# Mutating an antibody Fv against an Aspergillus DUF6891 protein

The target is a DUF6891 domain-containing protein from Aspergillus.

Target sequence, possibly a single domain: MVAVQSRFIMNASNVNDITQDARLRVRMGLYSRAAILQQLVDIYELPEHGTTVVQQLIQSLWNQQREEESTWPDQPTDVEKLQAAFSRLEDEDRIICRMDYTCCQTCGDAEIGGEANESHTGYCFFHRQDTEAAVRGGGLSLRYSDLEEDSKDESLVHIGRKIAARRREEGLTVDWNGDPRKTIELYPFQWRVRLGRS

Starting Fv, numbered sequentially along each chain: VH: QVQLVQSGAEVKKPGASVKVSCKGSGYSLEDYSIHWVRQAPGQRLEWIGEIRTQFDTLKYNQKFKGRVTLTVDISASTAYMELSSLRSEDTAVYYCARFNHHQLKMIWGQGTLVTVSS VL: DVVMTQSPLSLPVTPGEPASISCRSSQSLQGRNGKNLVNWYLQKPGQSPQLLIYGASLRASGVPDRFSGSGSGTDFTLKISRVEAEDVGVYYCMQFLLSQRTFGQGTKVEIK

Modelled complex:
């Protein structure tokens, strides 16, 4: 690789962090190259010269992902199966479902709590850190609860069972022992989302 | 830092519609919620609604439901707010705001004055 | 409609001293799941607003620990343990119950 000729030279540890983060965001498949670039600019506070270097990095990773995509089976991905299960949970069970939603458990609980009305029975979501773990091959953790101020185990188990059943119906492997204090783990789970045009 | 650039001031008659644009200058609006907020003269901020194209988030303040439409053109990096059946009480400065749910950060546009008068 | 009321509306401060801003709602902001649905924002002079506190008490990423939020139900407080010069600006509380969002009037914090 040709060395950067600009006055800005990222140090070795910074370059490694940026590269790993860029790869993760490309592999998520949710964002255009321009969006990924902006996310990295925001996170690492990149100067204008660093922006060009990172743009080229994103392009290279994008091309590699395109190559990998050509090997994927011509059938529904695990993400598509999950989307179908989420739609059924919302439509049939009145459970609020959100994908890649907020940064963390506490923010997700609050945001979904603010969306709930009297017709909702519970909620299910995974946040950005859960998405990142799934992209890295660690399976997908689903967060869930009822909509009670003082939740009881029976109510939480009831919601968890509905979520697990809908996942199994779509052909996803569910690892959950019925303990309402544990997340519902989808494992194995392959995070595969085909890149868009741009 | 990054800025949202809004369209210019508008003067409208009662019963008309207005469409305010909000452009992410030099960057994408993907992965962001766009909130719309207005402030009438001497009044507090009033939330109008939120749109995020990822996972189909679209919420409206019930006060405006039926009169407001929020859209995003990803390829143009531009969000739009259209308010119909305008009346004098709709005279306000209208702001767009970009919210990143994952970083919990918000950036505001410069505001667009909409004046409704006969 | 939920009404959010901040006090004071103007708060002159001396650097190094504590500061406190109150936000009161016309109804409980406790959601069905027991969460307090209130955020705090700061808009520094010439800058875009930034989130300080989410869900009444959770500090947003990068927010110094001198900022803290507390309260429940209808009464919420933002505290700055030791005000610094860069803390000047307008502070807003905002509620988000039932997919609605309502701002307080804002509290302008400035150096004496």
């Amino acid at each position: 690789m040709v060395a950067v000729q600009s006055r800005f030279i990222m140090n070795a540890s910074n370059v490694n962090d940026i590269t790993q983060d860029a790869r993760l965001r490309v592999r998520m498949g949710l964002y255009s190259r321009a969006a990924i670039l902006q996310q990295l600019v925001d996170i690492y506070e990149l100067p204008e010269h660093g922006t060009t270097v990172v743009q080229q990095l994103i392009q290279s990773l994008w091309n590699q992902q395109r190559e990998e995509e050509s090997t994927w089976p011509d059938q529904p991905t695990d993400v598509e199966k999950l989307q179908a299960a989420f739609s059924r949970l919302e439509d049939e069970d009145r459970i609020i479902c959100r994908m890649d939603y907020t940064c963390c458990q506490t923010c997700g609980d609050a945001e979904i709590g603010g969306e709930a009305n009297e017709s909702h029975t519970g909620y299910c979501f995974f946040h950005r850190q859960d998405t990142e773990a799934a992209v890295r091959g660690g399976g997908l953790s689903l967060r869930y609860s009822d909509l009670e101020e003082d939740s009881k185990d029976e109510s939480l188990v009831h919601i968890g069972r509905k979520i697990a059943a809908r996942r199994r119906e779509e052909g996803l492997t569910v690892d959950w022992n019925g303990d309402p204090r544990k997340t519902i783990e989808l494992y194995p789970f392959q995070w595969r989302v085909r890149l868009g045009r741009s | 830092q990054v800025q949202l650039v809004q369209s210019g001031a508008e003067v409208k008659k009662p019963g008309a519609s207005v469409k305010v644009s909000c452009k992410g200058s030099g960057y994408s609006l993907e992965d962001y919620s766009i909130h719309w907020v207005r402030q009438a003269p001497g009044q507090r901020l009033e939330w109008i609604g939120e749109i995020r194209t990822q996972f189909d988030t679209l919420k409206y303040n019930q006060k405006f439901k039926g009169r407001v439409t929020l859209t995003v053109d990803i390829s143009a990096s531009t969000a739009y707010m259209e308010l119909s059946s305008l009346r004098s009480e709709d005279t306000a400065v209208y702001y767009c705001a970009r919210f990143n749910h994952h970083q919990l950060k918000m950036i505001w546009g410069q505001g667009t004055l909409v004046t409704v008068s006969s | 409609d939920v009404v959010m009321t901040q006090s004071p509306l103007s708060l002159p401060v001396t650097p190094g001293e504590p500061a406190s801003i109150s936000c009161r709602s016309s109804q409980s902001l406790q959601g069905r799941n027991g969460k307090n649905l209130v955020n705090w924002y700061l808009q520094k002079p010439g800058q875009s607003p930034q989130l300080l506190i989410y869900g009444a008490s959770l500090r947003a990423s990068g927010v110094p620990d001198r900022f803290s939020g507390s309260g429940s139900g209808t009464d919420f407080t933002l505290k700055i343990s030791r005000v610094e010069a860069e803390d000047v600006g307008v502070y807003y509380c905002m509620q988000f119950l039932l997919s609605q969002r309502t701002f307080g009037q804002g509290t302008k914090v400035e150096i004496k």

All structures and outcomes below are computed predictions, and none has been confirmed by experiment.

## 1. Heavy Glu30Leu and light Arg32Tyr

Heavy Glu30 hydrogen-bonds to target Ser32. Light Arg32 lies against target Leu147 and bonds to the backbone of Asn117, His120 and Glu149. If the binder acquires both mutations, the complex is predicted to be far less stable.

No reliable pose emerges. Lost hydrogen bonds may contribute, but this design cannot separate the two mutations. The starting Fv remains the parent, the best design so far.

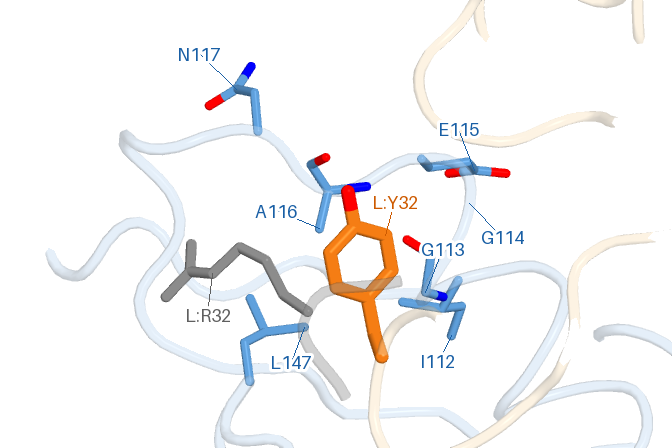
Light Arg32Tyr overlaid on the parent's pose, with the old side chain gray, the new one orange, and target residues Ile112 to Asn117 and Leu147 blue. Here and below, any dashes link polar atoms that lie close in one sampled model; the description keeps to bonds found in a majority of the models.

## 2. Light Arg32Glu

This mutation reverses the charge of the arginine beside target Leu147 and Glu149. The variant's predicted binding falls far below the parent's, and it is set aside.

Again the binder cannot be placed with confidence. This stretch of the target is rich in acidic residues, so repulsion of the added carboxylate is a plausible cause.

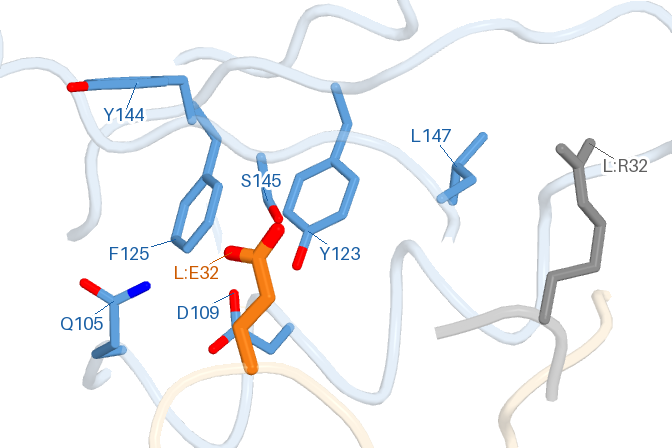
Light Arg32Glu overlaid on the parent's pose, with target Asp109, Tyr123, Tyr144 and Leu147.

## 3. Heavy Asp31Ile

Heavy Asp31 touches and hydrogen-bonds to target Tyr31 and forms a salt bridge with Arg128, but it also sits near the like-charged target Asp100. Isoleucine brings a large gain in predicted affinity, and this design becomes the parent.

The pose shifts, and heavy Ile31 settles against target Tyr31, Ala35, Gln38 and Gln39. Heavy Tyr27 gains contact with target Leu37 and Val41, while heavy Phe55 leaves target Met99 and Asp100. Nonpolar packing along the helix and relief of repulsion probably outweigh the lost salt bridge.

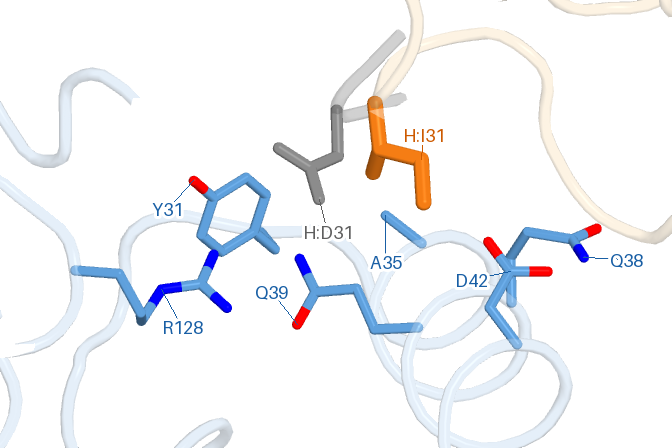
Heavy Asp31Ile with target Tyr31, Ala35, Gln38, Gln39 and Arg128.

## 4. Light Asn33Arg and Lys35Gln

In the shifted pose, light Asn33 hydrogen-bonds to target Asp109, and light Lys35 rests on target Thr106. Together the mutations improve predicted binding, and both are carried forward.

Light Arg33 lies along target Asp109 and Ser145 and bonds to the backbone of Tyr144 and Pro180. Light Gln35 contacts target Asp109 and Ala110, bonding to the backbone of the former. Long hydrogen-bond donors seem to suit this exposed backbone, although neither mutation can be credited alone.

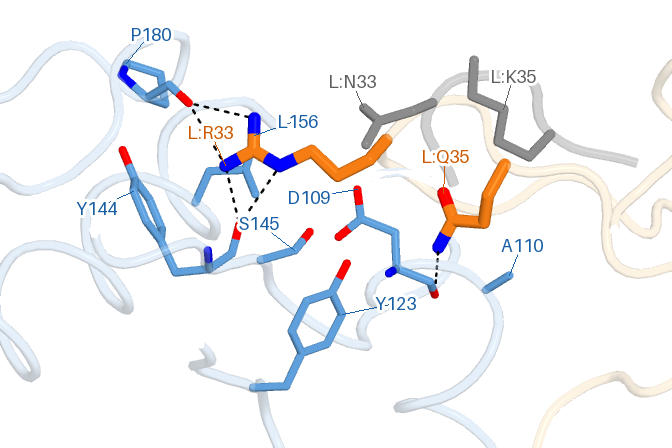
Light Asn33Arg and Lys35Gln with target Asp109, Ala110, Tyr144, Ser145 and Pro180.

## 5. Light Leu37Tyr

Light Leu37 sits against target Ala110. There is reason to expect that tyrosine makes binding weaker, so leucine stays.

The ring keeps that contact and adds target Gly113. Elsewhere, heavy His101 trades a backbone bond with target Cys103 for a hydrogen bond to Glu111, and light Arg32 loses a salt bridge with target Asp146. The extra bulk may nudge nearby loops out of place.

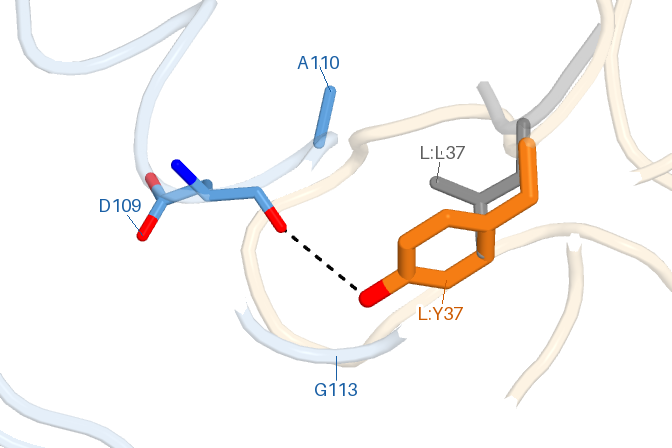
Light Leu37Tyr with target Asp109, Ala110 and Gly113.

## 6. Light Leu98Gln

Light Leu98, in CDR-L3, only grazes target Gly113 and Gly114. With glutamine here, the complex is expected to be about as stable as before, and the parent is retained.

Glutamine grazes the same glycines, probably too lightly for its polarity to matter.

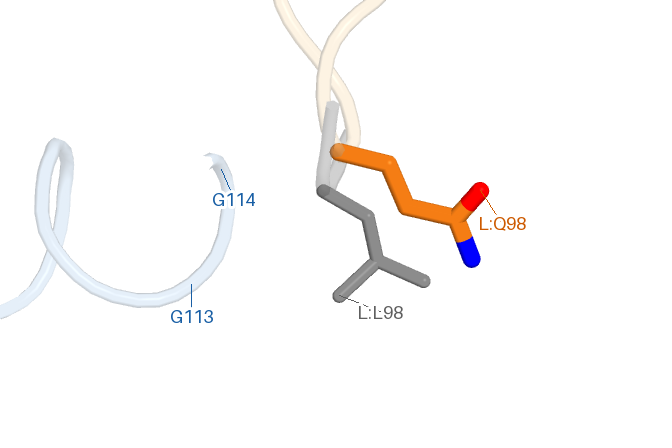
Light Leu98Gln with target Gly113 and Gly114.

## 7. Light Leu98Phe

The same leucine, at the edge of target Gly113 and Gly114, now becomes aromatic. The variant's predicted binding parallels the parent's, and leucine is kept.

Even the larger ring scarcely reaches the glycines, suggesting that this position contributes little in the current pose.

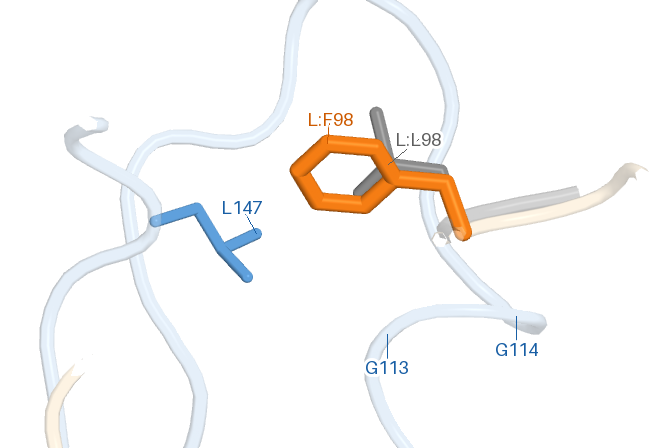
Light Leu98Phe with target Gly113, Gly114 and Leu147.

## 8. Heavy Phe99Ile

Heavy Phe99, in CDR-H3, makes marginal contact with target Glu111. Isoleucine leaves predicted affinity about level and is not adopted.

The smaller side chain has no consistent target partner. Heavy Asn100 loses a hydrogen bond to target Asp42 while heavy Ser28 gains contact with target Ala35, changes that may offset each other.

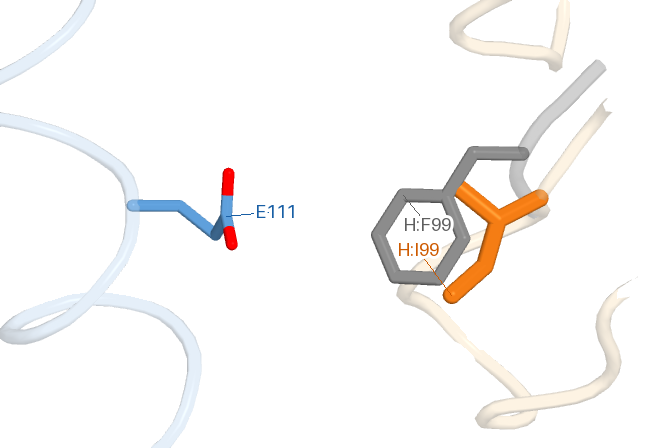
Heavy Phe99Ile with target Glu111.

## 9. Heavy Phe55Tyr and light Phe96Ile

Heavy Phe55 lies against target Arg98 and Tyr101, and light Phe96 against target Ala110. The pair has little effect on modelled binding, so the parent stands.

Heavy Tyr55 keeps both partners, whereas light Ile96 only brushes the alanine. Heavy Lys59 gains a salt bridge with target Glu111 as light Arg32 loses one with target Asp153. Gains and losses may cancel.

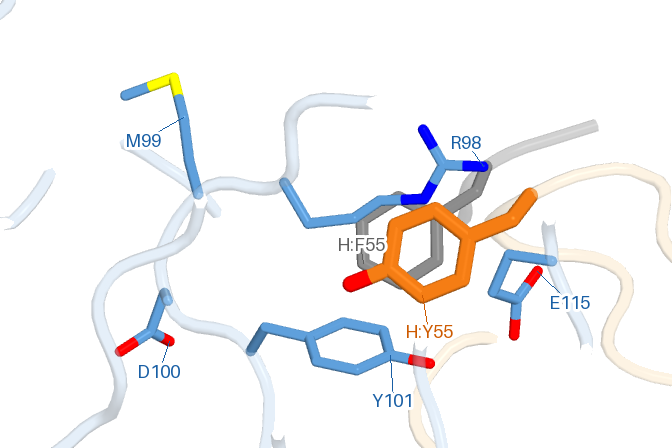
Heavy Phe55Tyr with target Arg98, Tyr101 and Glu115.

## 10. Light Arg101Lys

Light Arg101 has no persistent target contact in the parent. Lysine is expected to make binding neither stronger nor weaker, and it is not carried forward.

Lysine also stays clear of the target and preserves the charge, which probably explains the tolerance.

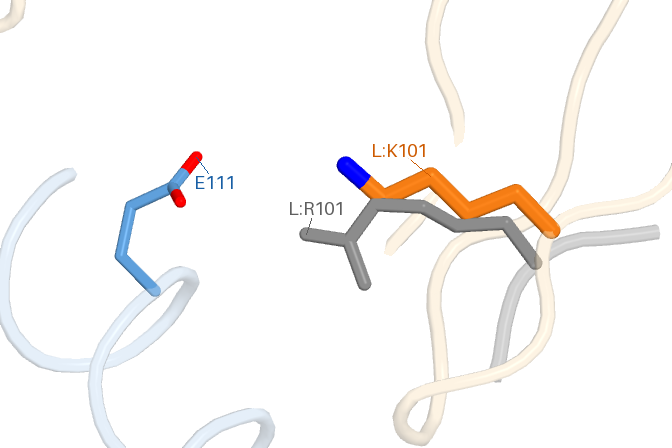
Light Arg101Lys with target Glu111.

## 11. Light Arg32Lys

Light Arg32 now forms salt bridges with target Asp146 and Asp153 and contacts Ser151, Lys152 and Leu156. Assuming the binder acquires lysine, the predicted complex is about equally stable. Arginine stays.

Lysine keeps the bridge to target Asp146 and a hydrogen bond to Ser151, and adds contacts with Leu147 and the Glu148 backbone. These appear to compensate for the partners it gives up.

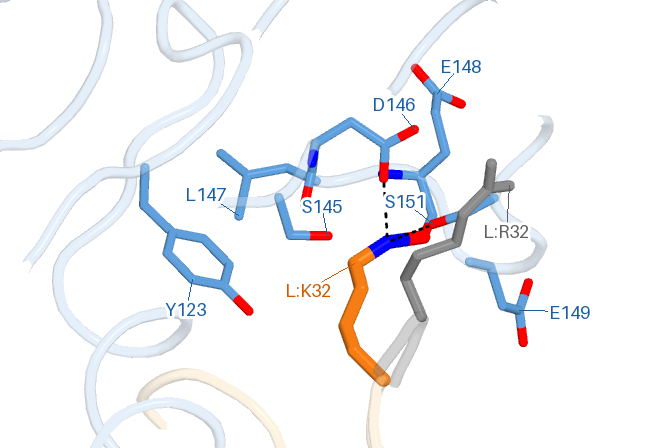
Light Arg32Lys with target Asp146, Leu147, Glu148 and Ser151.

## 12. Heavy Gln103Ile

Heavy Gln103, in CDR-H3, hardly reaches target Asp42 and Ile43. The isoleucine variant outperforms the parent in predicted binding and replaces it.

Heavy Ile103 nestles against both residues. Heavy Tyr32 also gains packing against target Asp42, and heavy His102 a hydrogen bond to target Asp100, although some CDR-H1 contacts are lost. A branched nonpolar side chain probably matches target Ile43 better than an amide does.

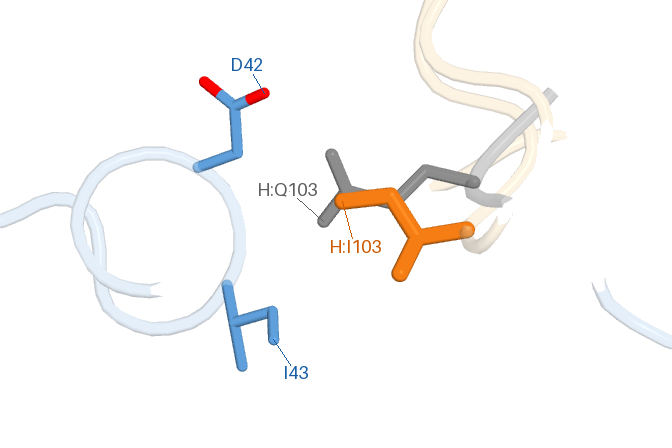
Heavy Gln103Ile with target Asp42 and Ile43.

## 13. Heavy Thr57Ile

Heavy Thr57, in CDR-H2, hydrogen-bonds to target Glu115. The variant shows rough parity in predicted affinity, and threonine is kept.

Isoleucine lacks the hydroxyl but rests against the same glutamate, apparently an even exchange.

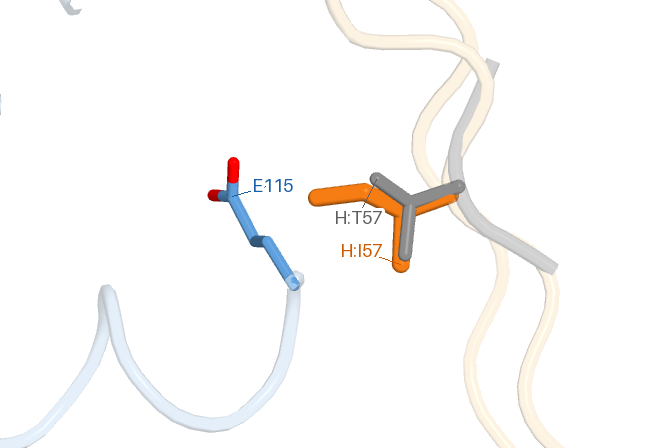
Heavy Thr57Ile with target Glu115.

## 14. Light Arg32Tyr

In this parent, light Arg32 contacts target Ser151, Lys152 and Leu156 and pairs with Asp153. Tyrosine has no appreciable effect on predicted binding and is not adopted.

The ring lies instead against target Gly113, Tyr123, Leu147 and Glu148, so packing seems able to replace positive charge. This casts suspicion on heavy Glu30Leu in design 1, but the parent and pose have changed too much to settle the matter.

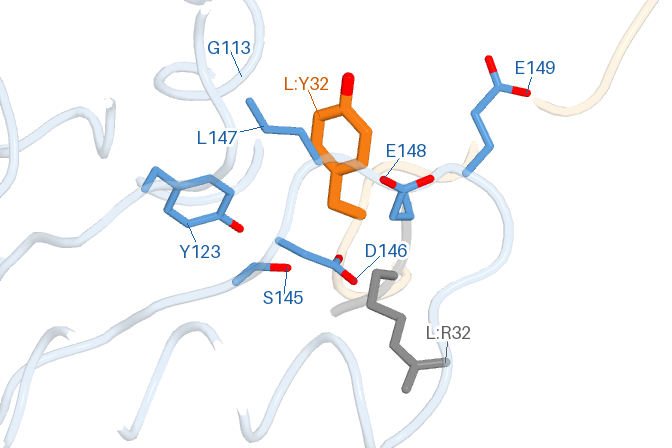
Light Arg32Tyr with target Gly113, Tyr123, Leu147 and Glu148.

## 15. Heavy Arg98Glu and light Leu58Ser

Heavy Arg98 lightly touches target Gln38 and Asp42, while light Leu58 rests on target Thr106. There is reason to expect much weaker binding with these mutations, and both are discarded.

Heavy Glu98 puts a negative charge near target Asp42, and light Ser58 makes no lasting contact. Heavy Tyr27 also loses its hold on target Leu37, Gln38 and Val41. Repulsion, lost packing or both could be responsible.

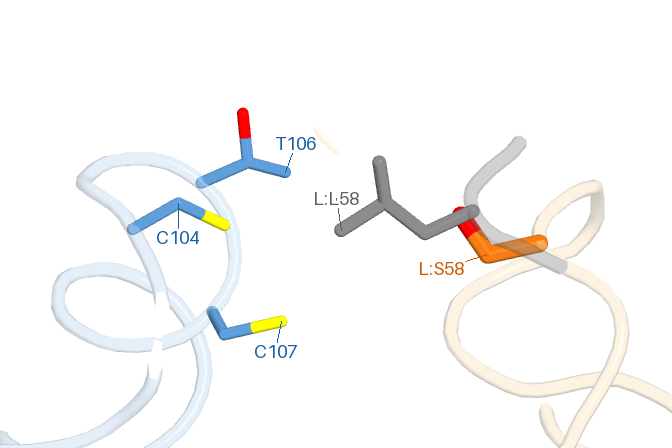
Light Leu58Ser with target Cys104, Thr106 and Cys107.

## The final design and what the target favors

Design 12 is the best overall, carrying heavy Asp31Ile and Gln103Ile with light Asn33Arg and Lys35Gln. It is predicted to bind far better than the starting Fv, through a confidently modelled interface.

Final sequence: VH: QVQLVQSGAEVKKPGASVKVSCKGSGYSLEIYSIHWVRQAPGQRLEWIGEIRTQFDTLKYNQKFKGRVTLTVDISASTAYMELSSLRSEDTAVYYCARFNHHILKMIWGQGTLVTVSS VL: DVVMTQSPLSLPVTPGEPASISCRSSQSLQGRRGQNLVNWYLQKPGQSPQLLIYGASLRASGVPDRFSGSGSGTDFTLKISRVEAEDVGVYYCMQFLLSQRTFGQGTKVEIK

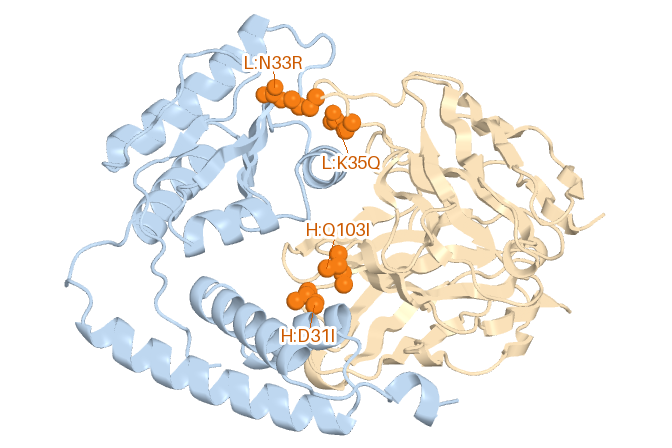
The final complex, with the target pale blue, the binder pale orange and side chains that differ from the start as orange spheres.

The predictions favor branched nonpolar side chains at heavy 31 and 103, against the target helix spanning Ala34 to Ile43, supported by heavy Tyr27 and Tyr32. Heavy His101, His102 and Leu104 cover the target segment from Asp100 to Cys107. On the light chain, the favored pair is arginine at 33 and glutamine at 35, both hydrogen-bonding to target backbone. Light 32 accepts arginine, lysine or tyrosine in the later parents, and heavy 57 and 99 and light 98 and 101 tolerate the mutations tried.

The predictions disfavor acidic side chains facing acidic parts of the target, as at heavy 31 and light 32. They also argue against replacing light Leu37 with the bulkier tyrosine, combining heavy Arg98Glu with light Leu58Ser, and, in the starting Fv, combining heavy Glu30Leu with light Arg32Tyr.